# Substitutions in a minibinder against a TusA family sulfurtransferase

The target is a bacterial sulfurtransferase of the TusA family.

Target sequence: MTEQIHMEMDLHDSLQPLALLKVNQALRRMQVGDGLEIRGADPGTFRELLRLLTPARFTVTEARVEPTGYRIRLICRPAEHTHSTPAGRVPAETKGEQNDN

Starting binder sequence: GIYFNEDTKTYTRVYPLEYKDKTYTIETDFYFDEDDKPTVTGLRIYDDNGNLVQEFDDDDGVTFEADDNGKRILYKILFGIQ

In silico complex, binder last:
């Protein structure tokens, strides 16, 4: 049974370009069932993160704004189908090379 | 400005960003992967005295999708709009 990972990310000191980059990096690395908590200060960044997190891959479980900052919690969900999946994947194990060139 | 490093085959975008009455200089390193997707490998933020105050490095890079949302986020990182 795979243990789900809960990550925390503090963006209080990150200017928006860095904050958006850090979050995008984290989102691309998350597996289904992983959770992420994001905290920060800048309301502009909060709004951009919510737009980034609205797509179907993630469920936002908390989005709170207070005068001193914001907090967002989210969980990675299974990807919705949008096109054919390449053949040859090993669905039960993530071992070795994936050959879907 | 933007410039290209022939040795590393990467671009660097440089622009000013104003935040809370201060001006910062943002430098972002990126290249295009084999699928022509922009991939950011580095970012540096300098204050108005030229001190490095924030940075990011990822040898694997952070790739951005070509859909509308990925383009919008990438443009905010590379150009500081709006």
């Amino acid at each position: 049974m795979t243990e789900q990972i809960h990550m925390e990310m503090d963006l209080h000191d990150s200017l928006q370009p860095l904050a958006l980059l850090k979050v995008n990096q984290a989102l691309r690395r998350m597996q289904v069932g992983d959770g992420l908590e994001i905290r920060g200060a800048d309301p502009g960044t909060f709004r951009e993160l919510l737009r980034l997190l609205t797509p179907a891959r993630f469920t936002v479980t908390e989005a709170r704004v207070e005068p001193t900052g914001y907090r967002i919690r989210l969980i990675c969900r299974p990807a919705e189908h949008t096109h054919s999946t390449p053949a040859g994947r090993v669905p039960a194990e993530t071992k070795g090379e994936q050959n879907d060139n | 400005g933007i410039y290209f490093n022939e040795d590393t085959k990467t671009y660097t975008r440089v622009y000013p960003l104003e935040y809370k009455d201060k001006t910062y200089t943002i430098e972002t390193d990126f290249y295009f992967d084999e699928d022509d997707k922009p991939t950011v490998t580095g970012l540096r933020i300098y204050d108005d005295n030229g001190n490095l105050v924030q940075e990011f490095d990822d040898d694997d890079g952070v790739t951005f999708e070509a859909d509308d949302n990925g383009k919008r986020i990438l443009y905010k990182i590379l150009f500081g709009i709006q």

Every structure and outcome here is a computed prediction, unconfirmed by experiment.

## p.Phe56Met + p.Phe79Leu

Problem: With the starting binder as parent, what do p.Phe56Met in strand 5 and p.Phe79Leu in the helix do?

Solution: The design is a comparable predicted binder, so the parent stays. Phe56 rests against target Leu18, Leu21 and Gln25, whereas methionine keeps only Leu21, suggesting that the full aromatic contact is dispensable. Position 79 has no lasting target contact either way.

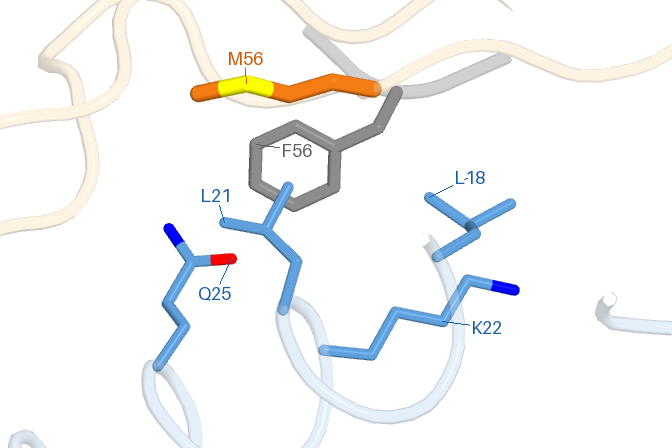
p.Phe56Met, with the old side chain gray, the new one orange, and target Leu18, Leu21, Lys22 and Gln25 blue. Each close-up shows one of several predicted models, with close polar atoms joined by dashes; the description keeps to bonds found in a majority of the models.

## p.Glu55Gln + p.Asp58Ser

Problem: What happens when p.Glu55Gln + p.Asp58Ser removes two negative charges from strand 5?

Solution: The result is a similar predicted binder and is set aside. Asp58 hydrogen-bonds to target Gln25 and forms a salt bridge with target Arg29; serine merely grazes Gln25. Position 55 brushes target Leu18 before and after. The lost polar contacts may add little, perhaps because water competes for them.

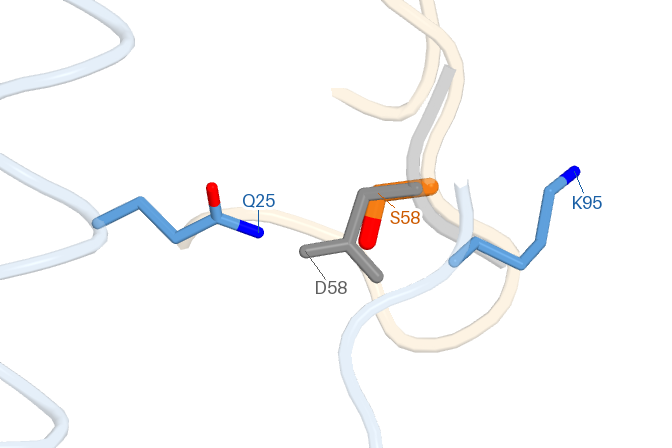
p.Asp58Ser with target Gln25 and Lys95, the parent overlaid on the new pose.

## p.Val14Ile + p.Phe64Trp + p.Leu78Asn

Problem: How does the binder respond to p.Val14Ile in strand 2, p.Phe64Trp in a loop and p.Leu78Asn in the helix?

Solution: It becomes a far poorer predicted binder, and the parent stays. The binder docks differently: Phe64 lies against target Leu21 and Asn24, but Trp64 meets target Ile5. Position 78 gains a backbone hydrogen bond to target Lys22, while position 14 stays out of steady contact. Either the larger ring or the loss of a hydrophobic helix residue could upset the original arrangement.

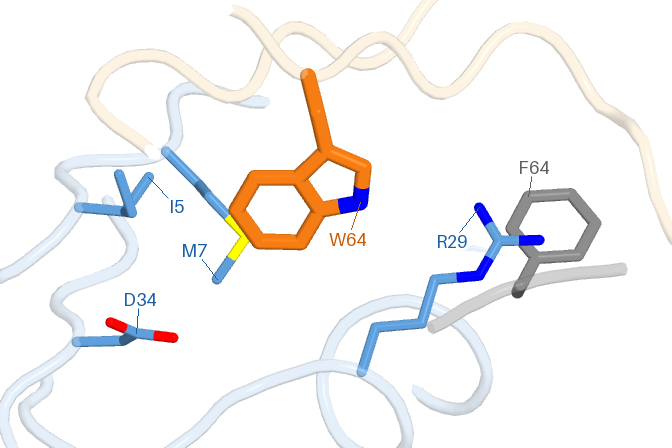
p.Phe64Trp with target Ile5, Met7, Arg29 and Asp34, the parent overlaid on the new pose.

## p.Gln54Asn + p.Val62Ile

Problem: What follows when p.Gln54Asn shortens a strand 5 side chain and p.Val62Ile enlarges one in a loop?

Solution: This is a poorer predicted binder and is dropped. Asn54 keeps glutamine's hydrogen bonds to the backbone of target Asp13 and Leu15 but stops packing against Leu15. Ile62, like valine, touches target Leu21, Asn24 and Gln25. The shorter amide may fit less closely, though isoleucine could share the cost.

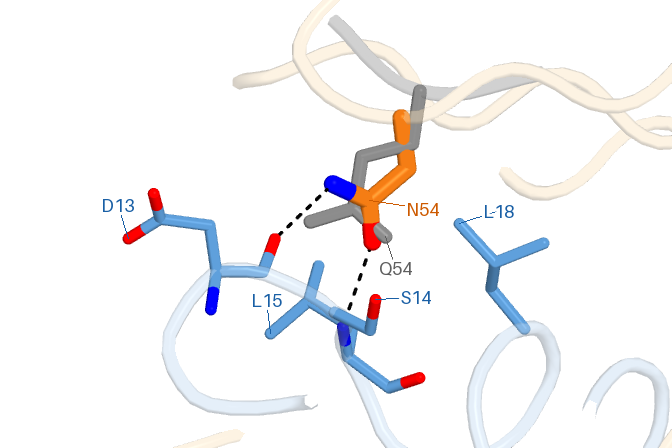
p.Gln54Asn with target Asp13, Ser14, Leu15 and Leu18.

## p.Ile45Leu + p.Asp58Glu

Problem: Both p.Ile45Leu in strand 4 and p.Asp58Glu in strand 5 preserve side-chain chemistry. How do they fare?

Solution: They give a poorer predicted binder, so neither is kept. Leu45 still touches target Leu15. Glu58 retains the salt bridge to target Arg29 but loses the hydrogen bond to Gln25, and binder Val62 leaves target Asn24. Since the Ser58 design tolerates losing that bond, altered shape at 45 or extra length at 58 seems a likelier cause.

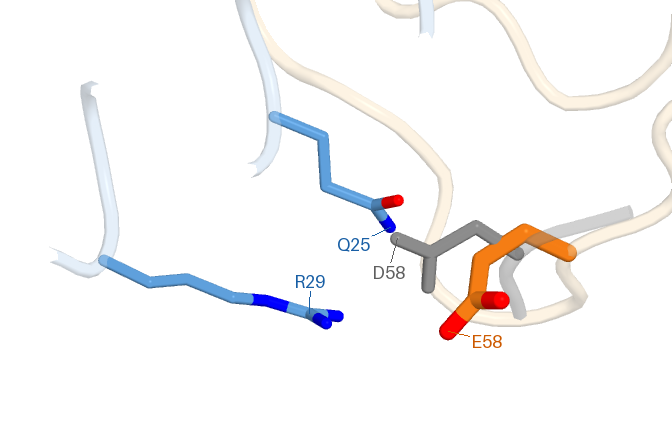
p.Asp58Glu with target Gln25 and Arg29.

## p.Arg72Glu + p.Ile77Lys

Problem: What comes of changing the helix's charges with p.Arg72Glu + p.Ile77Lys?

Solution: The design is about as good a predicted binder as the parent, which stays. Arg72 pairs with target Glu48 but sits near the like-charged Arg51; Glu72 pairs with Arg51 instead. Lys77 trades isoleucine's packing against target Pro17, Leu20 and Leu21 for a salt bridge to Glu48. Binder Ile73 and Lys76 also lose some packing. The new charge pairs may offset these losses.

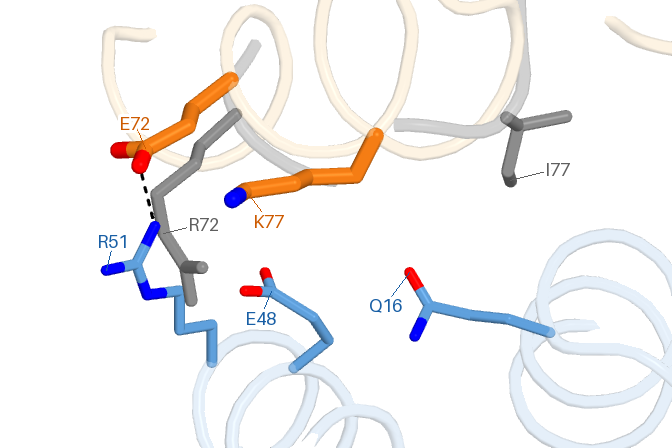
p.Arg72Glu + p.Ile77Lys with target Gln16, Glu48 and Arg51, the parent overlaid on the new pose.

## p.Arg72Tyr + p.Lys76Ala

Problem: What if p.Arg72Tyr + p.Lys76Ala removes two positive charges from the helix?

Solution: An equivalent predicted binder results, and the parent is retained. The salt bridges to target Glu48 disappear, and Ala76 only skims target Leu20. However, Tyr72 hydrogen-bonds to Glu48 and lies against it and target Arg51, while binder Ile73 also reaches Glu48. These neutral contacts plausibly compensate.

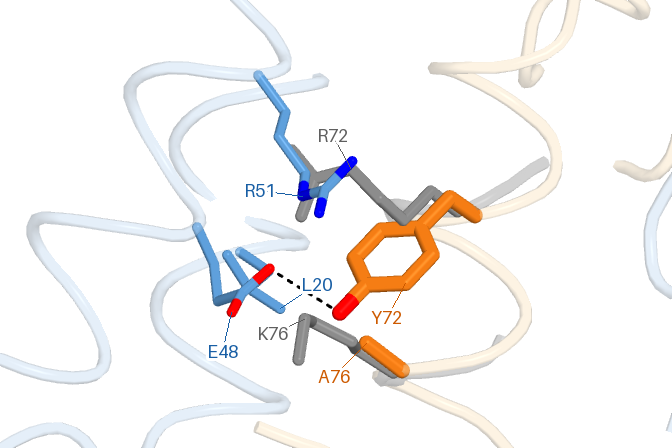
p.Arg72Tyr + p.Lys76Ala with target Leu20, Glu48 and Arg51, the parent overlaid on the new pose.

## p.Leu43Phe + p.Ile73Met + p.Lys76Val

Problem: How does p.Leu43Phe in strand 4 perform alongside p.Ile73Met + p.Lys76Val in the helix?

Solution: The combination is a far poorer predicted binder and is discarded. Phe43 keeps leucine's target partners, Pro17, Leu18 and Leu21, and Met73 keeps target Leu20 and Leu52. Val76 touches target Gln16 and Leu20 but loses Glu48, while binder Gln54 slips off target Ser14. The Ala76 design also lacks the lysine's salt bridge, so a steric mismatch, perhaps from the ring at 43, is plausible.

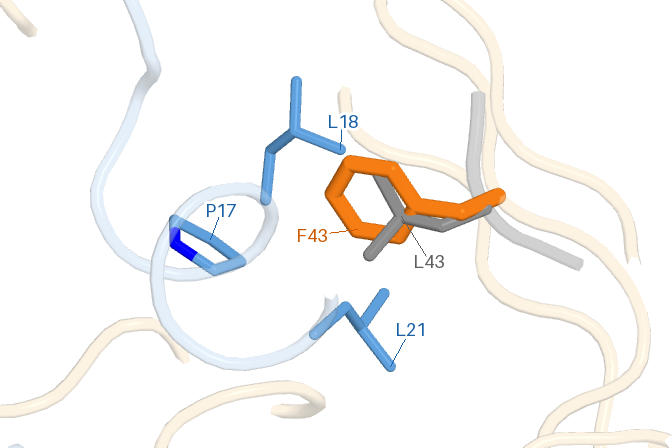
p.Leu43Phe with target Pro17, Leu18 and Leu21.

## p.Gly1Ser + p.Leu17Tyr + p.Phe79Leu

Problem: What is the effect of p.Gly1Ser in strand 1, p.Leu17Tyr in strand 2 and p.Phe79Leu in the helix?

Solution: The design is a better predicted binder and becomes the parent, carrying all three substitutions. Binder Leu17 touches only target Pro17, whereas Tyr17 also covers target Leu15. Aromatic rings often sit well against proline and leucine. Positions 1 and 79 make no lasting target contact, so tyrosine is the likeliest contributor, though it is not tested alone.

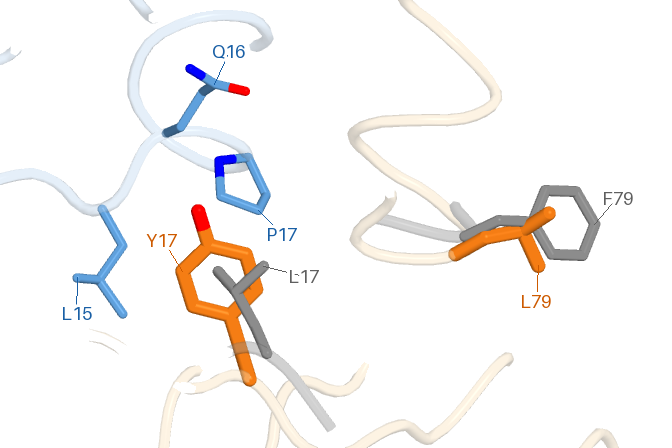
p.Leu17Tyr + p.Phe79Leu with target Leu15, Gln16 and Pro17.

## p.Ile45Lys + p.Asn69Gln + p.Ile77Glu

Problem: How does this parent take p.Ile45Lys in strand 4 with p.Asn69Gln + p.Ile77Glu in the helix?

Solution: The outcome is a far poorer predicted binder, which is dropped. In the parent, Ile45 touches target Leu15, Asn69 hydrogen-bonds to the backbone of target Arg51, and Ile77 covers target Pro17, Leu20 and Leu21. The new design cannot be placed reliably, so its contacts are unknown. Charges facing nonpolar surfaces may be costly, and Glu77 could not pair with target Glu48 as the tolerated Lys77 does.

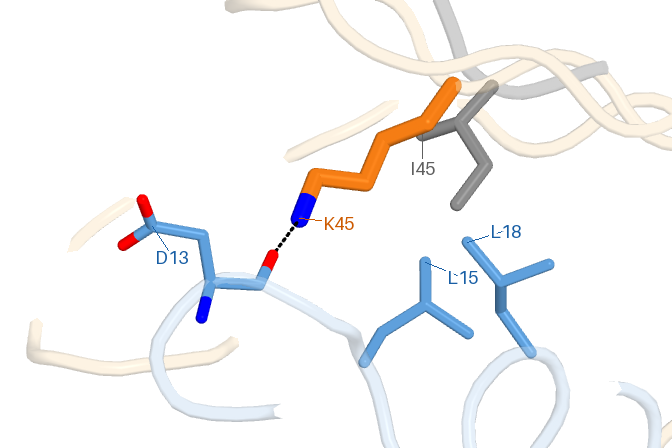
p.Ile45Lys with target Asp13, Leu15 and Leu18.

## p.Ile45Met + p.Arg72Glu

Problem: What happens when p.Ile45Met in strand 4 accompanies the helix charge reversal p.Arg72Glu?

Solution: The pair makes a poorer predicted binder, and the parent stays. Met45 still meets target Leu15, and Glu72 again switches from target Glu48 to Arg51. Despite new contacts elsewhere, binder Leu43 loses target Leu18 and binder Ile77 loses target Pro17. Glu72 is tolerated alongside Lys77, so the cost may come from methionine's shape or from reversing the charge without that lysine.

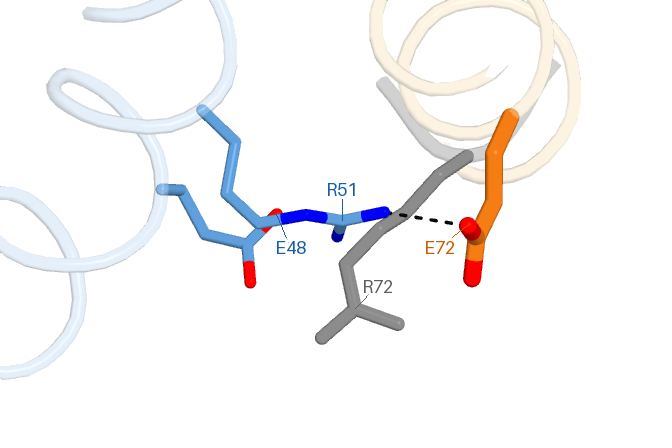
p.Arg72Glu with target Glu48 and Arg51.

## p.Tyr17Leu + p.Lys71Glu

Problem: What do p.Tyr17Leu in strand 2 and p.Lys71Glu in the helix do together?

Solution: They yield a poorer predicted binder and are not kept. Binder Leu17 holds target Pro17 but gives up Leu15, although binder Tyr19 gains target Asp42. Position 71 has no steady target partner with either charge. This supports a role for the tyrosine ring without excluding a charge effect.

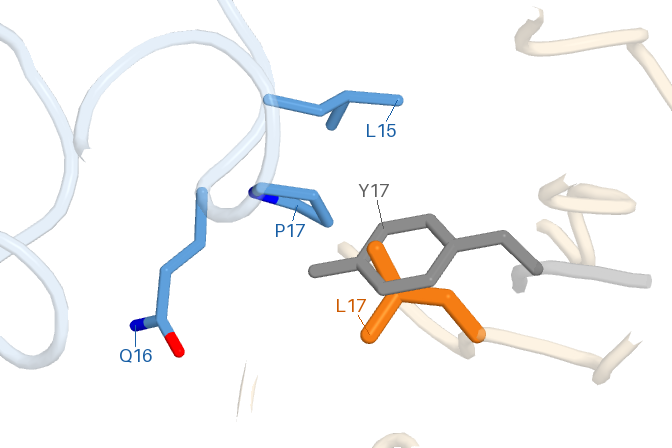
p.Tyr17Leu with target Leu15, Gln16 and Pro17.

## p.Leu43Lys + p.Arg72Asn + p.Lys76Gln

Problem: Where does p.Leu43Lys in strand 4 lead when joined by p.Arg72Asn + p.Lys76Gln in the helix?

Solution: It leads to a far poorer predicted binder, so the parent remains. Lys43 meets the same target Pro17, Leu18 and Leu21 as leucine, placing a charge against a nonpolar patch. Asn72 and Gln76 lose steady target contact, including the salt bridges to Glu48, and binder Asn69 loses its bond to target Arg51. Both stripping water from lysine and loosening the helix could contribute.

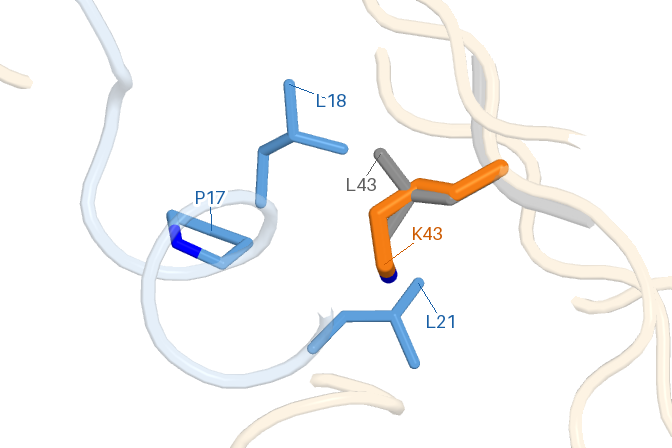
p.Leu43Lys with target Pro17, Leu18 and Leu21, the parent overlaid on the new pose.

## p.Asp35Tyr + p.Asn69Asp

Problem: What results from p.Asp35Tyr in a loop and p.Asn69Asp in the helix?

Solution: A better predicted binder emerges, and both substitutions pass into the new parent. Asn69 hydrogen-bonds to the backbone of target Arg51, whereas the similarly sized Asp69 packs against that arginine and forms a salt bridge. Position 35 makes no lasting target contact. Binder Thr63, Glu65 and Ile73 gain contacts with target Arg28, Arg57 and Asn24, respectively, while binder Val62 and Phe64 lose some packing. Charge pairing probably helps, though its effect is not isolated.

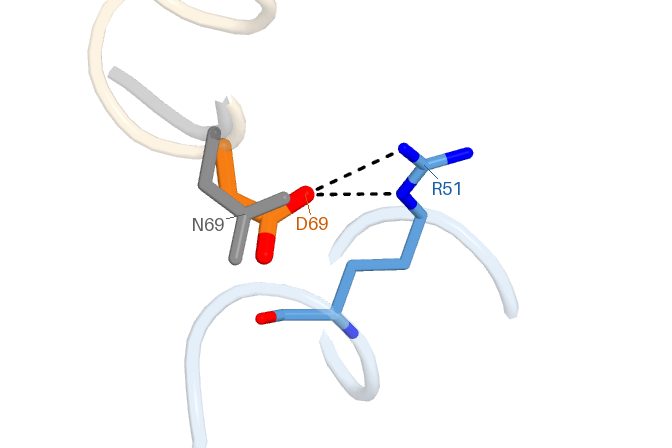
p.Asn69Asp with target Arg51.

## p.Phe64Trp + p.Asp69Tyr

Problem: How do the large aromatic side chains of p.Phe64Trp + p.Asp69Tyr fare in the loop and helix?

Solution: The design is a poorer predicted binder and is set aside. The binder shifts, with Trp64 adding target Leu21 to the existing Asn24 contact. Tyr69 touches target Arg51, Leu52 and Thr54 but cannot form aspartate's salt bridge, and binder Arg72 and Ile73 lose some packing. The broader aromatic contact apparently fails to repay the lost charge pair or the shift.

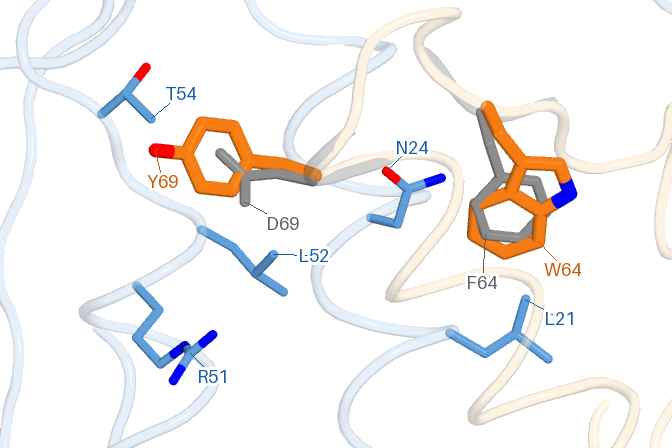
p.Phe64Trp + p.Asp69Tyr with target Leu21, Asn24, Arg51, Leu52 and Thr54, the parent overlaid on the new pose.

## p.Phe4Leu + p.Tyr17Lys + p.Asp69Asn

Problem: What follows from p.Phe4Leu in strand 1, p.Tyr17Lys in strand 2 and p.Asp69Asn in the helix?

Solution: Together they produce a poorer predicted binder, leaving the parent in place. Lys17 only brushes target Gln16 and Pro17, where tyrosine covers Leu15 and Pro17. Asn69 exchanges the salt bridge with target Arg51 for a hydrogen bond to its backbone. Position 4 has no steady target contact. Losing the ring, the charge pair or both could explain the decline.

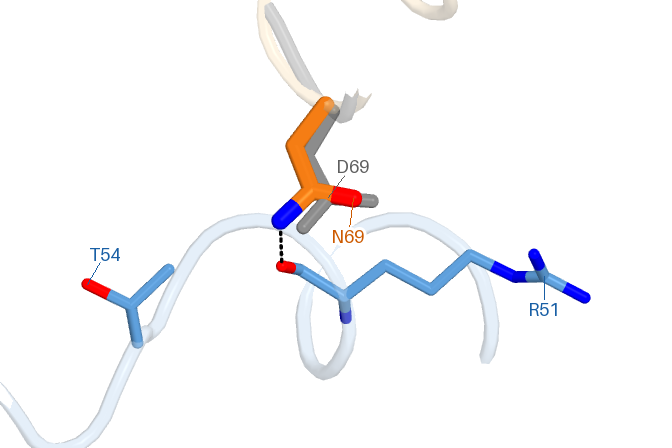
p.Asp69Asn with target Arg51 and Thr54, the parent overlaid on the new pose.

## p.Gln54Met + p.Val62Ala + p.Glu65Asp

Problem: What does p.Gln54Met in strand 5 do alongside the loop substitutions p.Val62Ala + p.Glu65Asp?

Solution: This design is a poorer predicted binder and is not kept. Met54 touches target Leu18 but lacks the amide that hydrogen-bonds to the backbone of target Asp13 and Leu15. Ala62 makes only glancing contacts in place of valine's packing against target Leu21 and Gln25, and Asp65 loses the salt bridge to target Arg57. Binder Asp58 also switches from target Arg29 to Arg28. Any of these changes may matter.

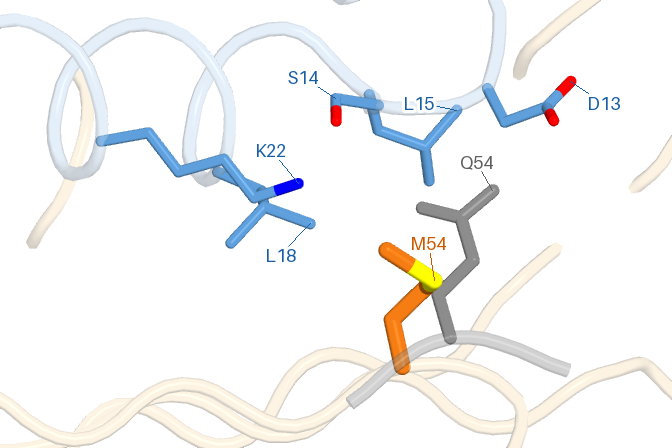
p.Gln54Met with target Asp13, Ser14, Leu15, Leu18 and Lys22.

## p.Gly1Ser + p.Leu17Tyr + p.Asp35Tyr + p.Asn69Asp + p.Phe79Leu

The best design overall carries these five substitutions. It is a far better predicted binder than the start, and its interface is modelled with confidence.

Final sequence: SIYFNEDTKTYTRVYPYEYKDKTYTIETDFYFDEYDKPTVTGLRIYDDNGNLVQEFDDDDGVTFEADDDGKRILYKILLGIQ

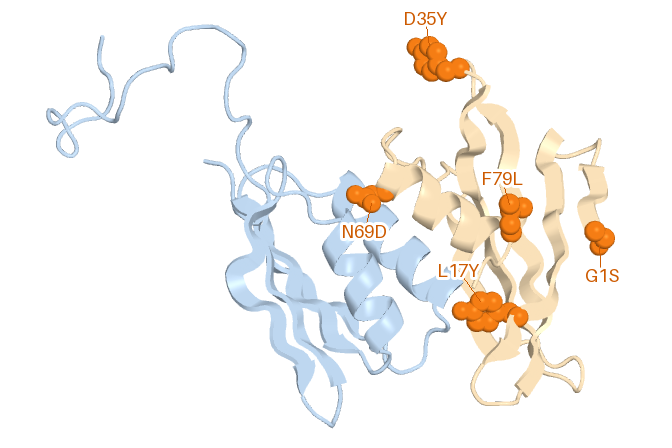
The whole final complex, with the target pale blue, the binder pale orange and side chains that differ from the start as orange spheres.

## What this target wants from a binder

Because the substitutions come in groups, preferences at single positions are inferences. The predictions favor close hydrophobic cover of target Leu15, Pro17, Leu18, Leu20 and Leu21. On the binder, that suggests tyrosine at 17, leucine at 43 and isoleucine at 45, supported by Val62, Ile73 and Ile77.

Around that patch, they favor glutamine at binder position 54 to reach the target backbone, aspartate at 69 to pair with target Arg51, and possibly glutamate at 65 for target Arg57. The helix also appears to need a partner for target Glu48, through either a salt bridge or a tyrosine hydrogen bond. Binder positions 56 and 58 allow some latitude, tolerating methionine and serine, respectively.

The predictions disfavor designs with phenylalanine or lysine at binder position 43, leucine, methionine or lysine at 45, tryptophan at 64, or glutamate at 77. At the hydrophobic patch, side-chain shape seems to matter even when the target partners stay the same.